The starting design was an antibody Fv directed at a Knr4/Smi1-like domain-containing protein from Pseudomonas.

Target: MDRYEDLQPDKASGLLAKLETANAQVLAALTADHSQVPADYVAFMKELGWGEVGEAAYMLYEGLLTPDQVYDEDDELPLDGILLFGDDMQGYCSGFDTNNGWVVVDIDPVSREAHQVADSFSEYIREMLNDL

Starting design: VH: EVKLHQSGAELVNPGASVKISCKAPGYDLKHYKMEWVKQRPGHGLEWIGEIAFESGSTNYNEKFKDKATFTADTSSNTAYMQLSSLTSDDSAVYYCAKNPFIYWGQGTTVTVSS VL: DIELTQSPSSMYASLGERVTITCKASQDIHKWLNWFQQKPGKSPKTLIYHADRLMDGVPSRFSGSGSGQDYSLIISSLEFEDMGIYYCLQHRNRLLTFGGGTKLELK

This is the structural model for those sequences.
């Protein structure tokens, strides 16, 4: 249940202070819509939440979004099976590749190709926060 | 194609303020930062800071925190930089950029008269 | 602050030569480094992003390499249109910084 108890101080007064915990309907939809959604992502949304990380450092979405909900580009994106959870506000969006074991990918800001950057959300988010 | 369009050249008196605009098309990632850069002749490129468009959160280079103020208007996809208390050291070309400096504005020349 | 040291600050090269420009970071920047070209009177143009990824429309004679603290921009065979000033930028974290620039002139 408390996968991220060590990060609660950062939510109280640090990099995660602007996050809002996801409500029960969002949490329920995540698991109902996506039976294989990673438990560590759902736990993060429940324990810490979504929103802006730090000062313009990263944006975590409220739940998972499809590429057409995030990009203003038309319907020609080559991102089948990608579900997005956030972006760095610098053109790099991150998400899960649901066609490849829900590994974490970044979306290239020029080519729109997905590149695996982590095996899990927990690994990704902890590394991202440590780098801030 | 994403193109950034900046407001035109400014000739201003010492001690005055100037506000530079930078308009981006609304085609790209909805959550982005606008970067601001100063270039004086012979001085290369200096990062002034950034503003996150939707939240309005700002991050300033310490050198410019008392000089520049960023704002943004999400409805028009336009970012603004105000430079205050102008001196001759502020005469420069100012650029906006986005998607960590993948796309650049055309530049705005500010000349502080003597 | 993460400092970037570009080398050389200026150089002369002949058409057809291989040109290498380096950018050294004061700490590991994990390939979060871009390269720009600026011609006189023009805004900068991005050539390389993420250390080694080429922008669309940039000639294949340009390439980038590096990791950790050490990065290079390479022009495999210099052409006349490649004259100008080259800058690196890091965007690893908190404060973005530019290298000092490298002026590339025809010999």
């Amino acid at each position: 249940m408390d996968r991220y108890e060590d990060l609660q101080p950062d939510k109280a007064s640090g990099l995660l202070a602007k996050l809002e915990t996801a409500n029960a309907q969002v949490l329920a939809a995540l698991t109902a819509d996506h039976s294989q959604v990673p438990a560590d992502y759902v736990a993060f949304m429940k324990e810490l939440g979504w929103g802006e990380v730090g000062e313009a450092a990263y944006m975590l979405y409220e739940g998972l979004l499809t590429p057409d909900q995030v990009y203003d580009e038309d319907d020609e994106l080559p991102l089948d099976g990608i579900l997005l959870f956030g972006d760095d506000m610098q053109g790099y969006c991150s998400g899960f590749d649901t066609n490849n074991g829900w590994v974490v990918v970044d979306i290239d800001p020029v080519s729109r190709e997905a590149h695996q950057v982590a095996d899990s959300f927990s690994e990704y988010i902890r590394e991202m926060l440590n780098d801030l | 194609e994403v193109k950034l369009h900046q407001s035109g050249a400014e000739l201003v008196n010492p001690g005055a303020s100037v506000k530079i605009s930078c308009k981006a098309p609304g085609y790209d990632l909805k959550h982005y930062k606008m970067e601001w850069v100063k270039q004086r002749p012979g001085h290369g490129l200096e990062w002034i800071g950034e503003i996150a468009f939707e939240s309005g959160s700002t991050n300033y280079n310490e050198k410019f925190k008392d000089k520049a103020t960023f704002t943004a208007d999400t409805s028009s996809n336009t970012a603004y930089m105000q430079l205050s208390s102008l001196t001759s050291d502020d005469s420069a070309v100012y650029y906006c950029a986005k998607n960590p400096f993948i796309y650049w504005g055309q530049g705005t020349t500010v000349t502080v008269s003597s | 602050d993460i400092e970037l040291t570009q080398s050389p600050s200026s150089m002369y090269a002949s058409l057809g030569e291989r040109v290498t420009i380096t950018c050294k970071a004061s700490q590991d920047i994990h390939k979060w480094l871009n390269w720009f070209q600026q011609k006189p009177g023009k805004s900068p143009k991005t050539l390389i992003y993420h250390a080694d990824r080429l922008m669309d429309g940039v000639p294949s004679r340009f390439s980038g390499s590096g990791s950790g603290q050490d990065y290079s921009l390479i022009i495999s065979s210099l052409e006349f249109e490649d004259m100008g000033i080259y800058y690196c930028l890091q965007h690893r974290n908190r404060l973005l910084t530019f290298g000092g620039g490298t002026k590339l002139e025809l010999k």

All structures were predicted, and every binding outcome was computed from their interfaces rather than measured. Binder residues are marked VH or VL and numbered sequentially along each chain; unmarked residues belong to the target.

At the center, VH Lys33 hydrogen-bonded to the backbones of Ala56 and Met89, and CDR-H3 lay against Gln90 and Pro109. VH His31 hydrogen-bonded to Asp87. The light chain covered Tyr92 and the Asp108–Val110 stretch, with salt bridges from VL Arg53 to Asp108 and VL Arg92 to Asp131. Each variant was compared with the best design so far, the reference.

## Variant 1: VH 100, VL 49 and 96

The substitutions were VH proline 100 to serine, VL tyrosine 49 to phenylalanine and VL leucine 96 to valine. The proline had packed on Gln90, the leucine had grazed it, and the tyrosine had hydrogen-bonded to Asp108. The variant was predicted to bind worse. The serine bonded to the Gln90 backbone, but the valine lost contact. The phenylalanine kept its packing without the Asp108 bond, one possible cost.

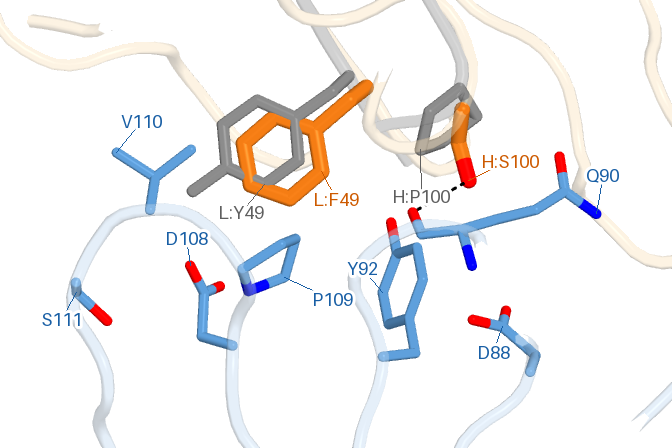
VL tyrosine 49 to phenylalanine and VH proline 100 to serine near Asp108 and Gln90, with old side chains gray, new ones orange and target residues blue. In every panel, a dashed line is a polar contact in that particular model; the discussion ignores those that don't recur across predictions.

## Variant 2: VH 30 and 99, VL 92

VH lysine 30 to glycine accompanied VH asparagine 99 to histidine and VL arginine 92 to glutamine. The lysine had no steady partner, while the asparagine touched Gln90 and the arginine Asp131. The modelled interaction became much weaker. No reliable pose emerged, leaving the cause unresolved.

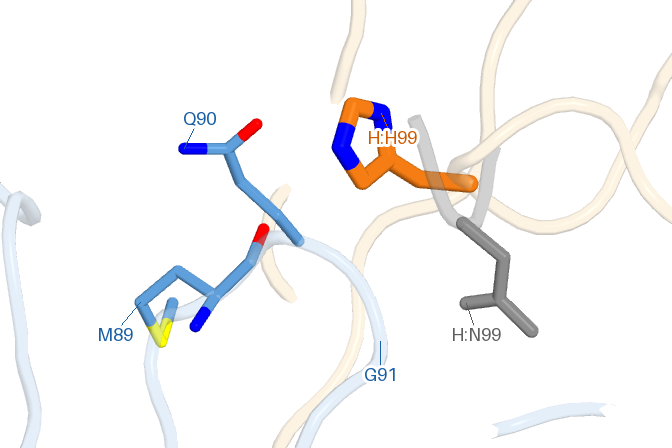
VH asparagine 99 to histidine beside Met89, Gln90 and Gly91.

## Variant 3: VH 30, VL 32

VH lysine 30 to isoleucine was paired with VL tryptophan 32 to arginine; only the tryptophan had a steady contact, Tyr92. Predicted binding was essentially unchanged. The isoleucine packed on Asp87, Gly91 and Cys93, and the arginine added a salt bridge to Asp106. Packing lost elsewhere in VH may have offset these gains.

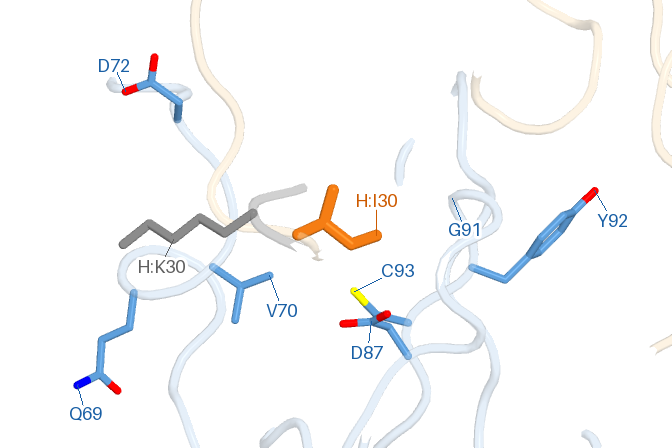
VH lysine 30 to isoleucine near Val70, Asp87, Gly91 and Cys93.

## Variant 4: VH 57

VH serine 57 to lysine replaced a residue hydrogen-bonded to Lys18 and Glu52. This was computed to be unfavorable. The lysine paired with Glu52 but approached Lys18, so repulsion may have outweighed the salt bridge.

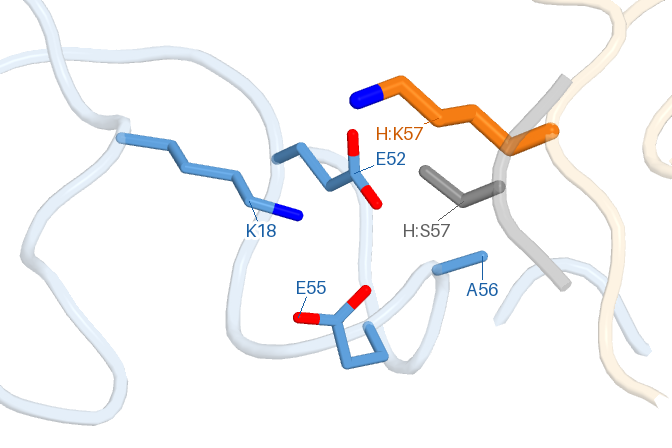
VH serine 57 to lysine near Lys18 and Glu52.

## Variant 5: VL 49

VL tyrosine 49 to isoleucine altered the framework residue covering Asp108, Pro109 and Val110. It was predicted to weaken binding greatly, and the Fv could not be placed with confidence. A branched side chain probably could not replace the flat ring and its hydroxyl.

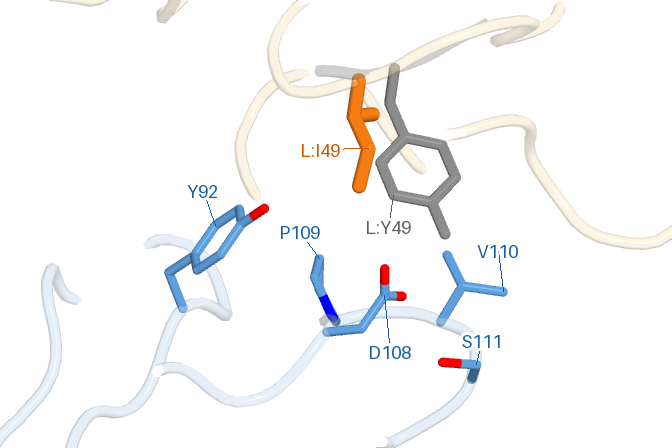
VL tyrosine 49 to isoleucine near Asp108, Pro109 and Val110.

## Variant 6: VL 92

VL arginine 92 to asparagine changed the salt-bridge partner of Asp131. The modelled interaction stayed about the same. The asparagine scarcely reached Asp131, suggesting that this bridge contributed little.

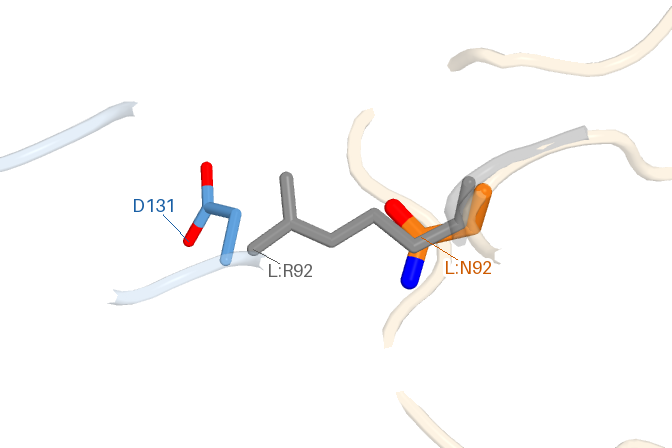
VL arginine 92 to asparagine beside Asp131.

## Variant 7: VH 28, VL 30

VH aspartate 28 to lysine was combined with VL histidine 30 to lysine. The aspartate had brushed Asp72, and the histidine had no stable contact. The variant was predicted to bind better and became the reference. VH Lys28 packed on Asp72, and VL Lys30 formed a salt bridge with Asp131. Both plausibly complemented the acidic surface, although their effects were not separated.

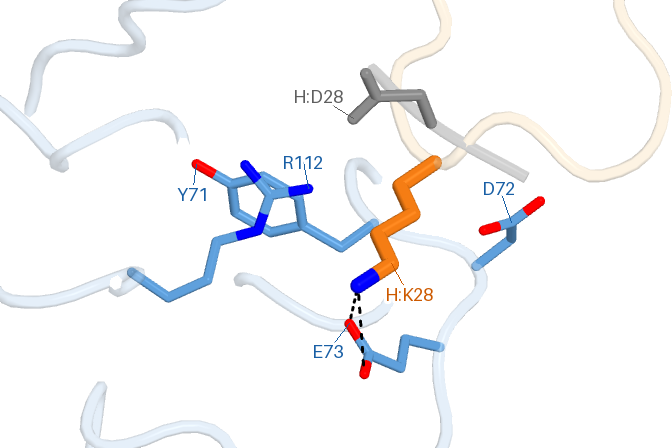
VH aspartate 28 to lysine near Tyr71, Asp72 and Glu73.

## Variant 8: VL 49 and 92

VL tyrosine 49 to lysine and VL arginine 92 to tyrosine replaced partners of Asp108 and Asp131, respectively. The pair was computed to be highly unfavorable, and no dependable pose resulted. Given variants 5 and 6, losing the VL 49 ring was the likelier cause.

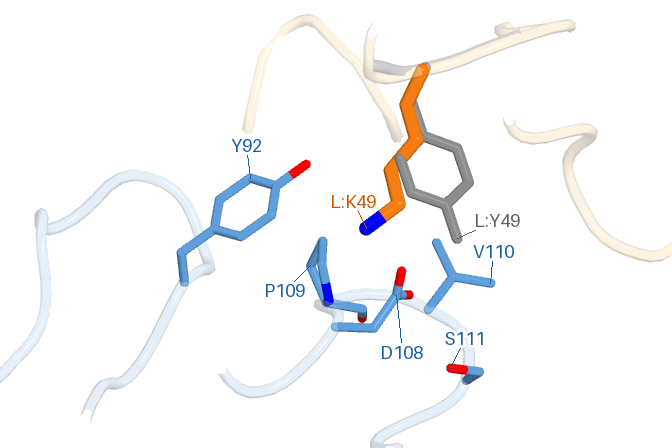
VL tyrosine 49 to lysine, overlaid on the reference pose near Asp108, Pro109 and Val110.

## Variant 9: VH 55

VH serine 55 to aspartate changed a hydrogen-bond partner of Glu52. Predicted binding became far weaker. The new carboxylate sat near Glu52, probably repelling it, and VH Ser57 also lost its bond to that residue.

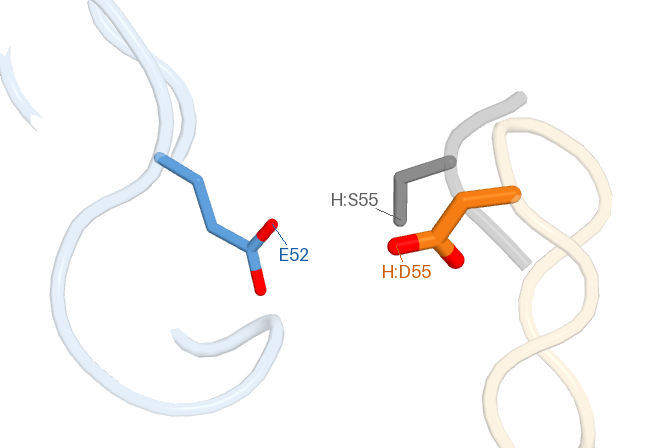
VH serine 55 to aspartate beside Glu52.

## Variant 10: VH 54

VH glutamate 54 to tyrosine affected a position without steady target contact. The modelled interaction grew stronger, making this the reference. The tyrosine had no lasting partner either, although VH His31 gained packing on Met89. Direct contacts did not explain the gain; shedding negative charge against an acidic target may have helped.

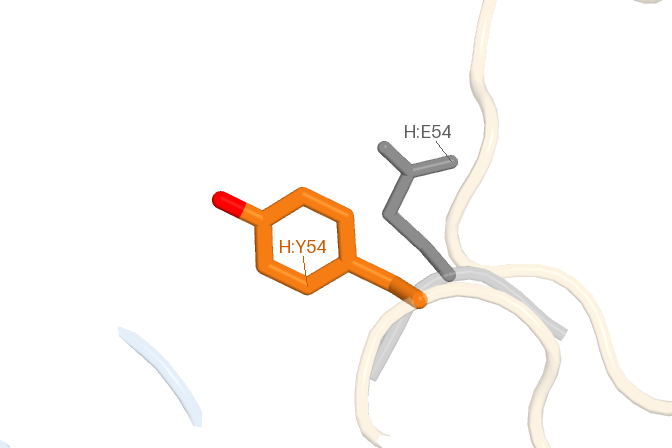
VH glutamate 54 to tyrosine, with no target residue close enough to draw.

## Variant 11: VH 29 and 31, VL 30

This variant combined VH leucine 29 to tyrosine, VH histidine 31 to glutamine and VL lysine 30 to glutamate. The leucine had touched Tyr61 and Val70, the histidine Met59, Tyr61, Asp87 and Met89, and the lysine Asp131. It was predicted to bind much worse. The tyrosine traded Val70 for Leu65, the glutamine retained only Met59, and the glutamate faced Asp131. Lost contacts and repulsion could both have contributed.

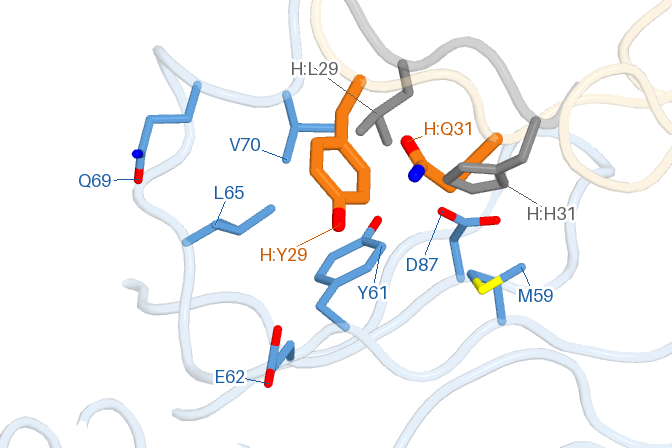
VH leucine 29 to tyrosine and VH histidine 31 to glutamine near Met59, Tyr61, Val70 and Asp87.

## Variant 12: VH 57 and 99, VL 32

VH serine 57 to aspartate joined VH asparagine 99 to phenylalanine and VL tryptophan 32 to phenylalanine. The serine had lightly touched Glu52 and Glu55, while the asparagine packed on Gln90 and the tryptophan on Tyr92. The combination was computed to be strongly unfavorable. VH Phe99 additionally reached Gly91, but VL Phe32 lost Tyr92 and VH Asp57 approached Glu52, probably repelling it.

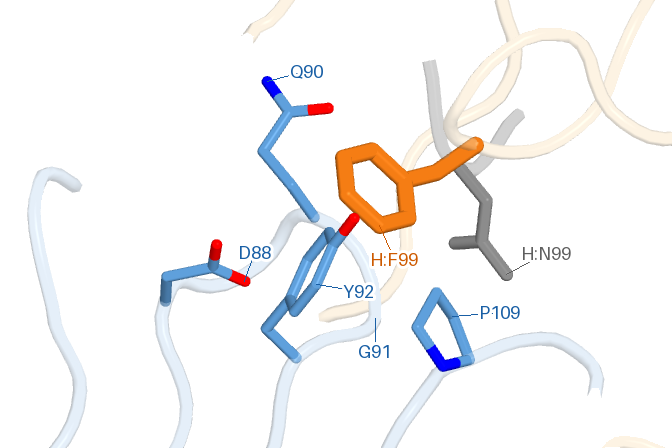
VH asparagine 99 to phenylalanine near Gln90 and Gly91.

## Variant 13: VH 52, 100 and 101

The substitutions, all in VH, were alanine 52 to leucine, proline 100 to alanine and phenylalanine 101 to methionine. The original alanine had skimmed Ala56 and Met89, the proline had touched Gln90, and the phenylalanine had no steady partner. Together they were predicted to strengthen binding and were carried forward. VH Ala100 kept Gln90, and VH Met101 made no lasting contact. VH Leu52 packed on Met89, a plausible hydrophobic gain that was not tested alone.

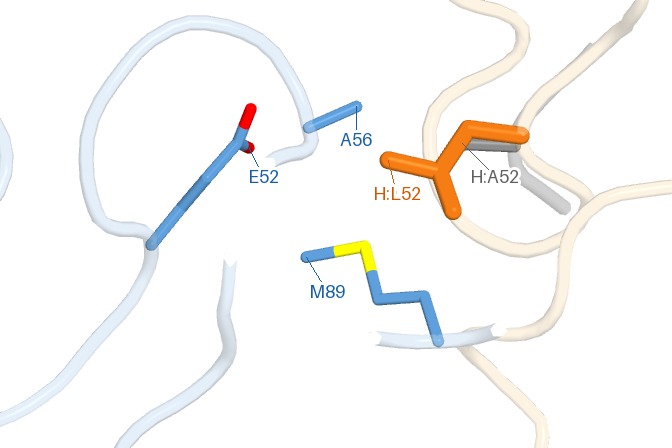
VH alanine 52 to leucine near Ala56 and Met89.

## Variant 14: VH 29, 32 and 54

In VH, leucine 29 to methionine accompanied tyrosine 32 to arginine and tyrosine 54 to lysine. The leucine had packed on Val70, VH Tyr32 had grazed Met89, and VH Tyr54 had no steady contact. The modelled interaction weakened sharply. The methionine lost Val70, and the lysine only brushed Met59. The arginine paired with Asp87, possibly displacing VH His31, which lost its bond there.

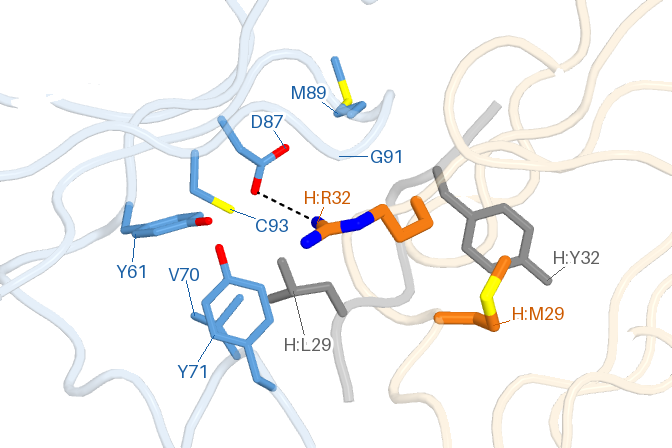
VH tyrosine 32 to arginine and VH leucine 29 to methionine near Val70, Asp87 and Gly91.

## Variant 15: VH 29, VL 32

VH leucine 29 to isoleucine and VL tryptophan 32 to arginine replaced residues touching Val70 and Tyr92, respectively. The variant was predicted to bind worse. The isoleucine kept Val70 and added Tyr61, but VH Lys28 lost Val70 and its Tyr71 backbone bond. Unlike in variant 3, the arginine found no steady partner. Either loss might have been responsible.

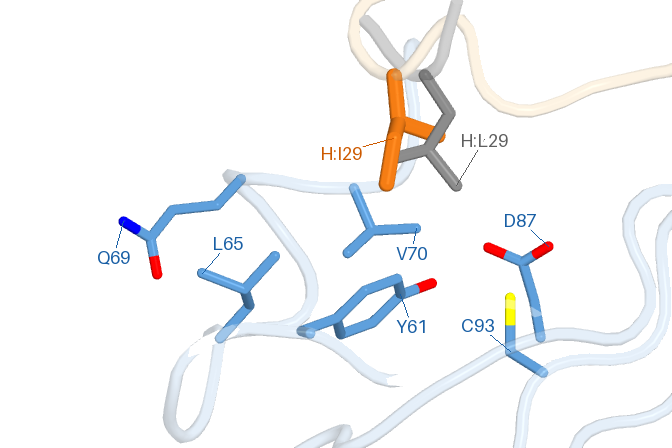
VH leucine 29 to isoleucine near Tyr61 and Val70.

## Variant 16: VH 99

VH asparagine 99 to leucine changed a residue resting on Gln90. It was predicted to weaken binding. The leucine also reached Gly91, but the hydrogen bonds from VH His31 to Asp87 and VH Lys28 to Tyr71 disappeared. As histidine and phenylalanine had also appeared in poorer variants, extra bulk here may have disturbed the fit.

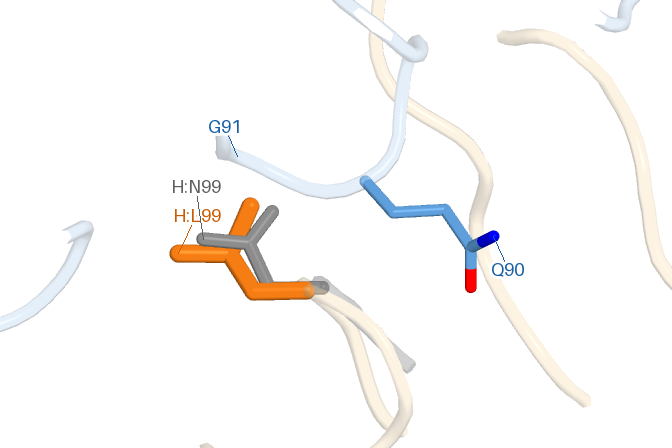
VH asparagine 99 to leucine beside Gln90 and Gly91.

## The resulting design

Variant 13 was the best overall, with a confidently modelled interface and far stronger predicted binding than the start. It carried VH Lys28, Leu52, Tyr54, Ala100 and Met101, plus VL Lys30.

Final design: VH: EVKLHQSGAELVNPGASVKISCKAPGYKLKHYKMEWVKQRPGHGLEWIGEILFYSGSTNYNEKFKDKATFTADTSSNTAYMQLSSLTSDDSAVYYCAKNAMIYWGQGTTVTVSS VL: DIELTQSPSSMYASLGERVTITCKASQDIKKWLNWFQQKPGKSPKTLIYHADRLMDGVPSRFSGSGSGQDYSLIISSLEFEDMGIYYCLQHRNRLLTFGGGTKLELK

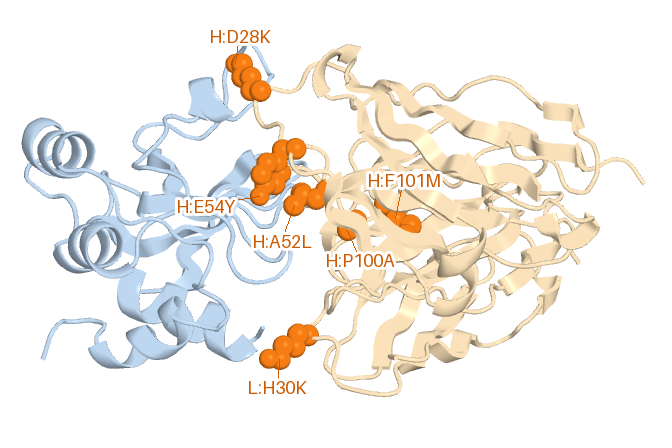
The final complex, with the target pale blue, the binder pale orange and substituted side chains as orange spheres.

The predictions favored a center built on VH His31 at Asp87, VH Lys33 along the Ala56 and Met89 backbones, and compact VH 99 and 100 side chains on Gln90. The preferred designs had leucines at VH 29 and 52 against Val70 and Met89, VL Trp32 on Tyr92 and, most clearly, VL Tyr49 over Asp108–Val110 beside the VL Arg53 salt bridge. Lysines at VH 28 and VL 30 jointly suited the acidic patches at Asp72 and Asp131.

Near Glu52, the predictions favored small neutral serines at VH 55 and 57, and tyrosine over glutamate at VH 54. They disfavored acidic side chains facing target carboxylates, lysine near Lys18, extra bulk at VH 99 and loss of the VL 49 ring.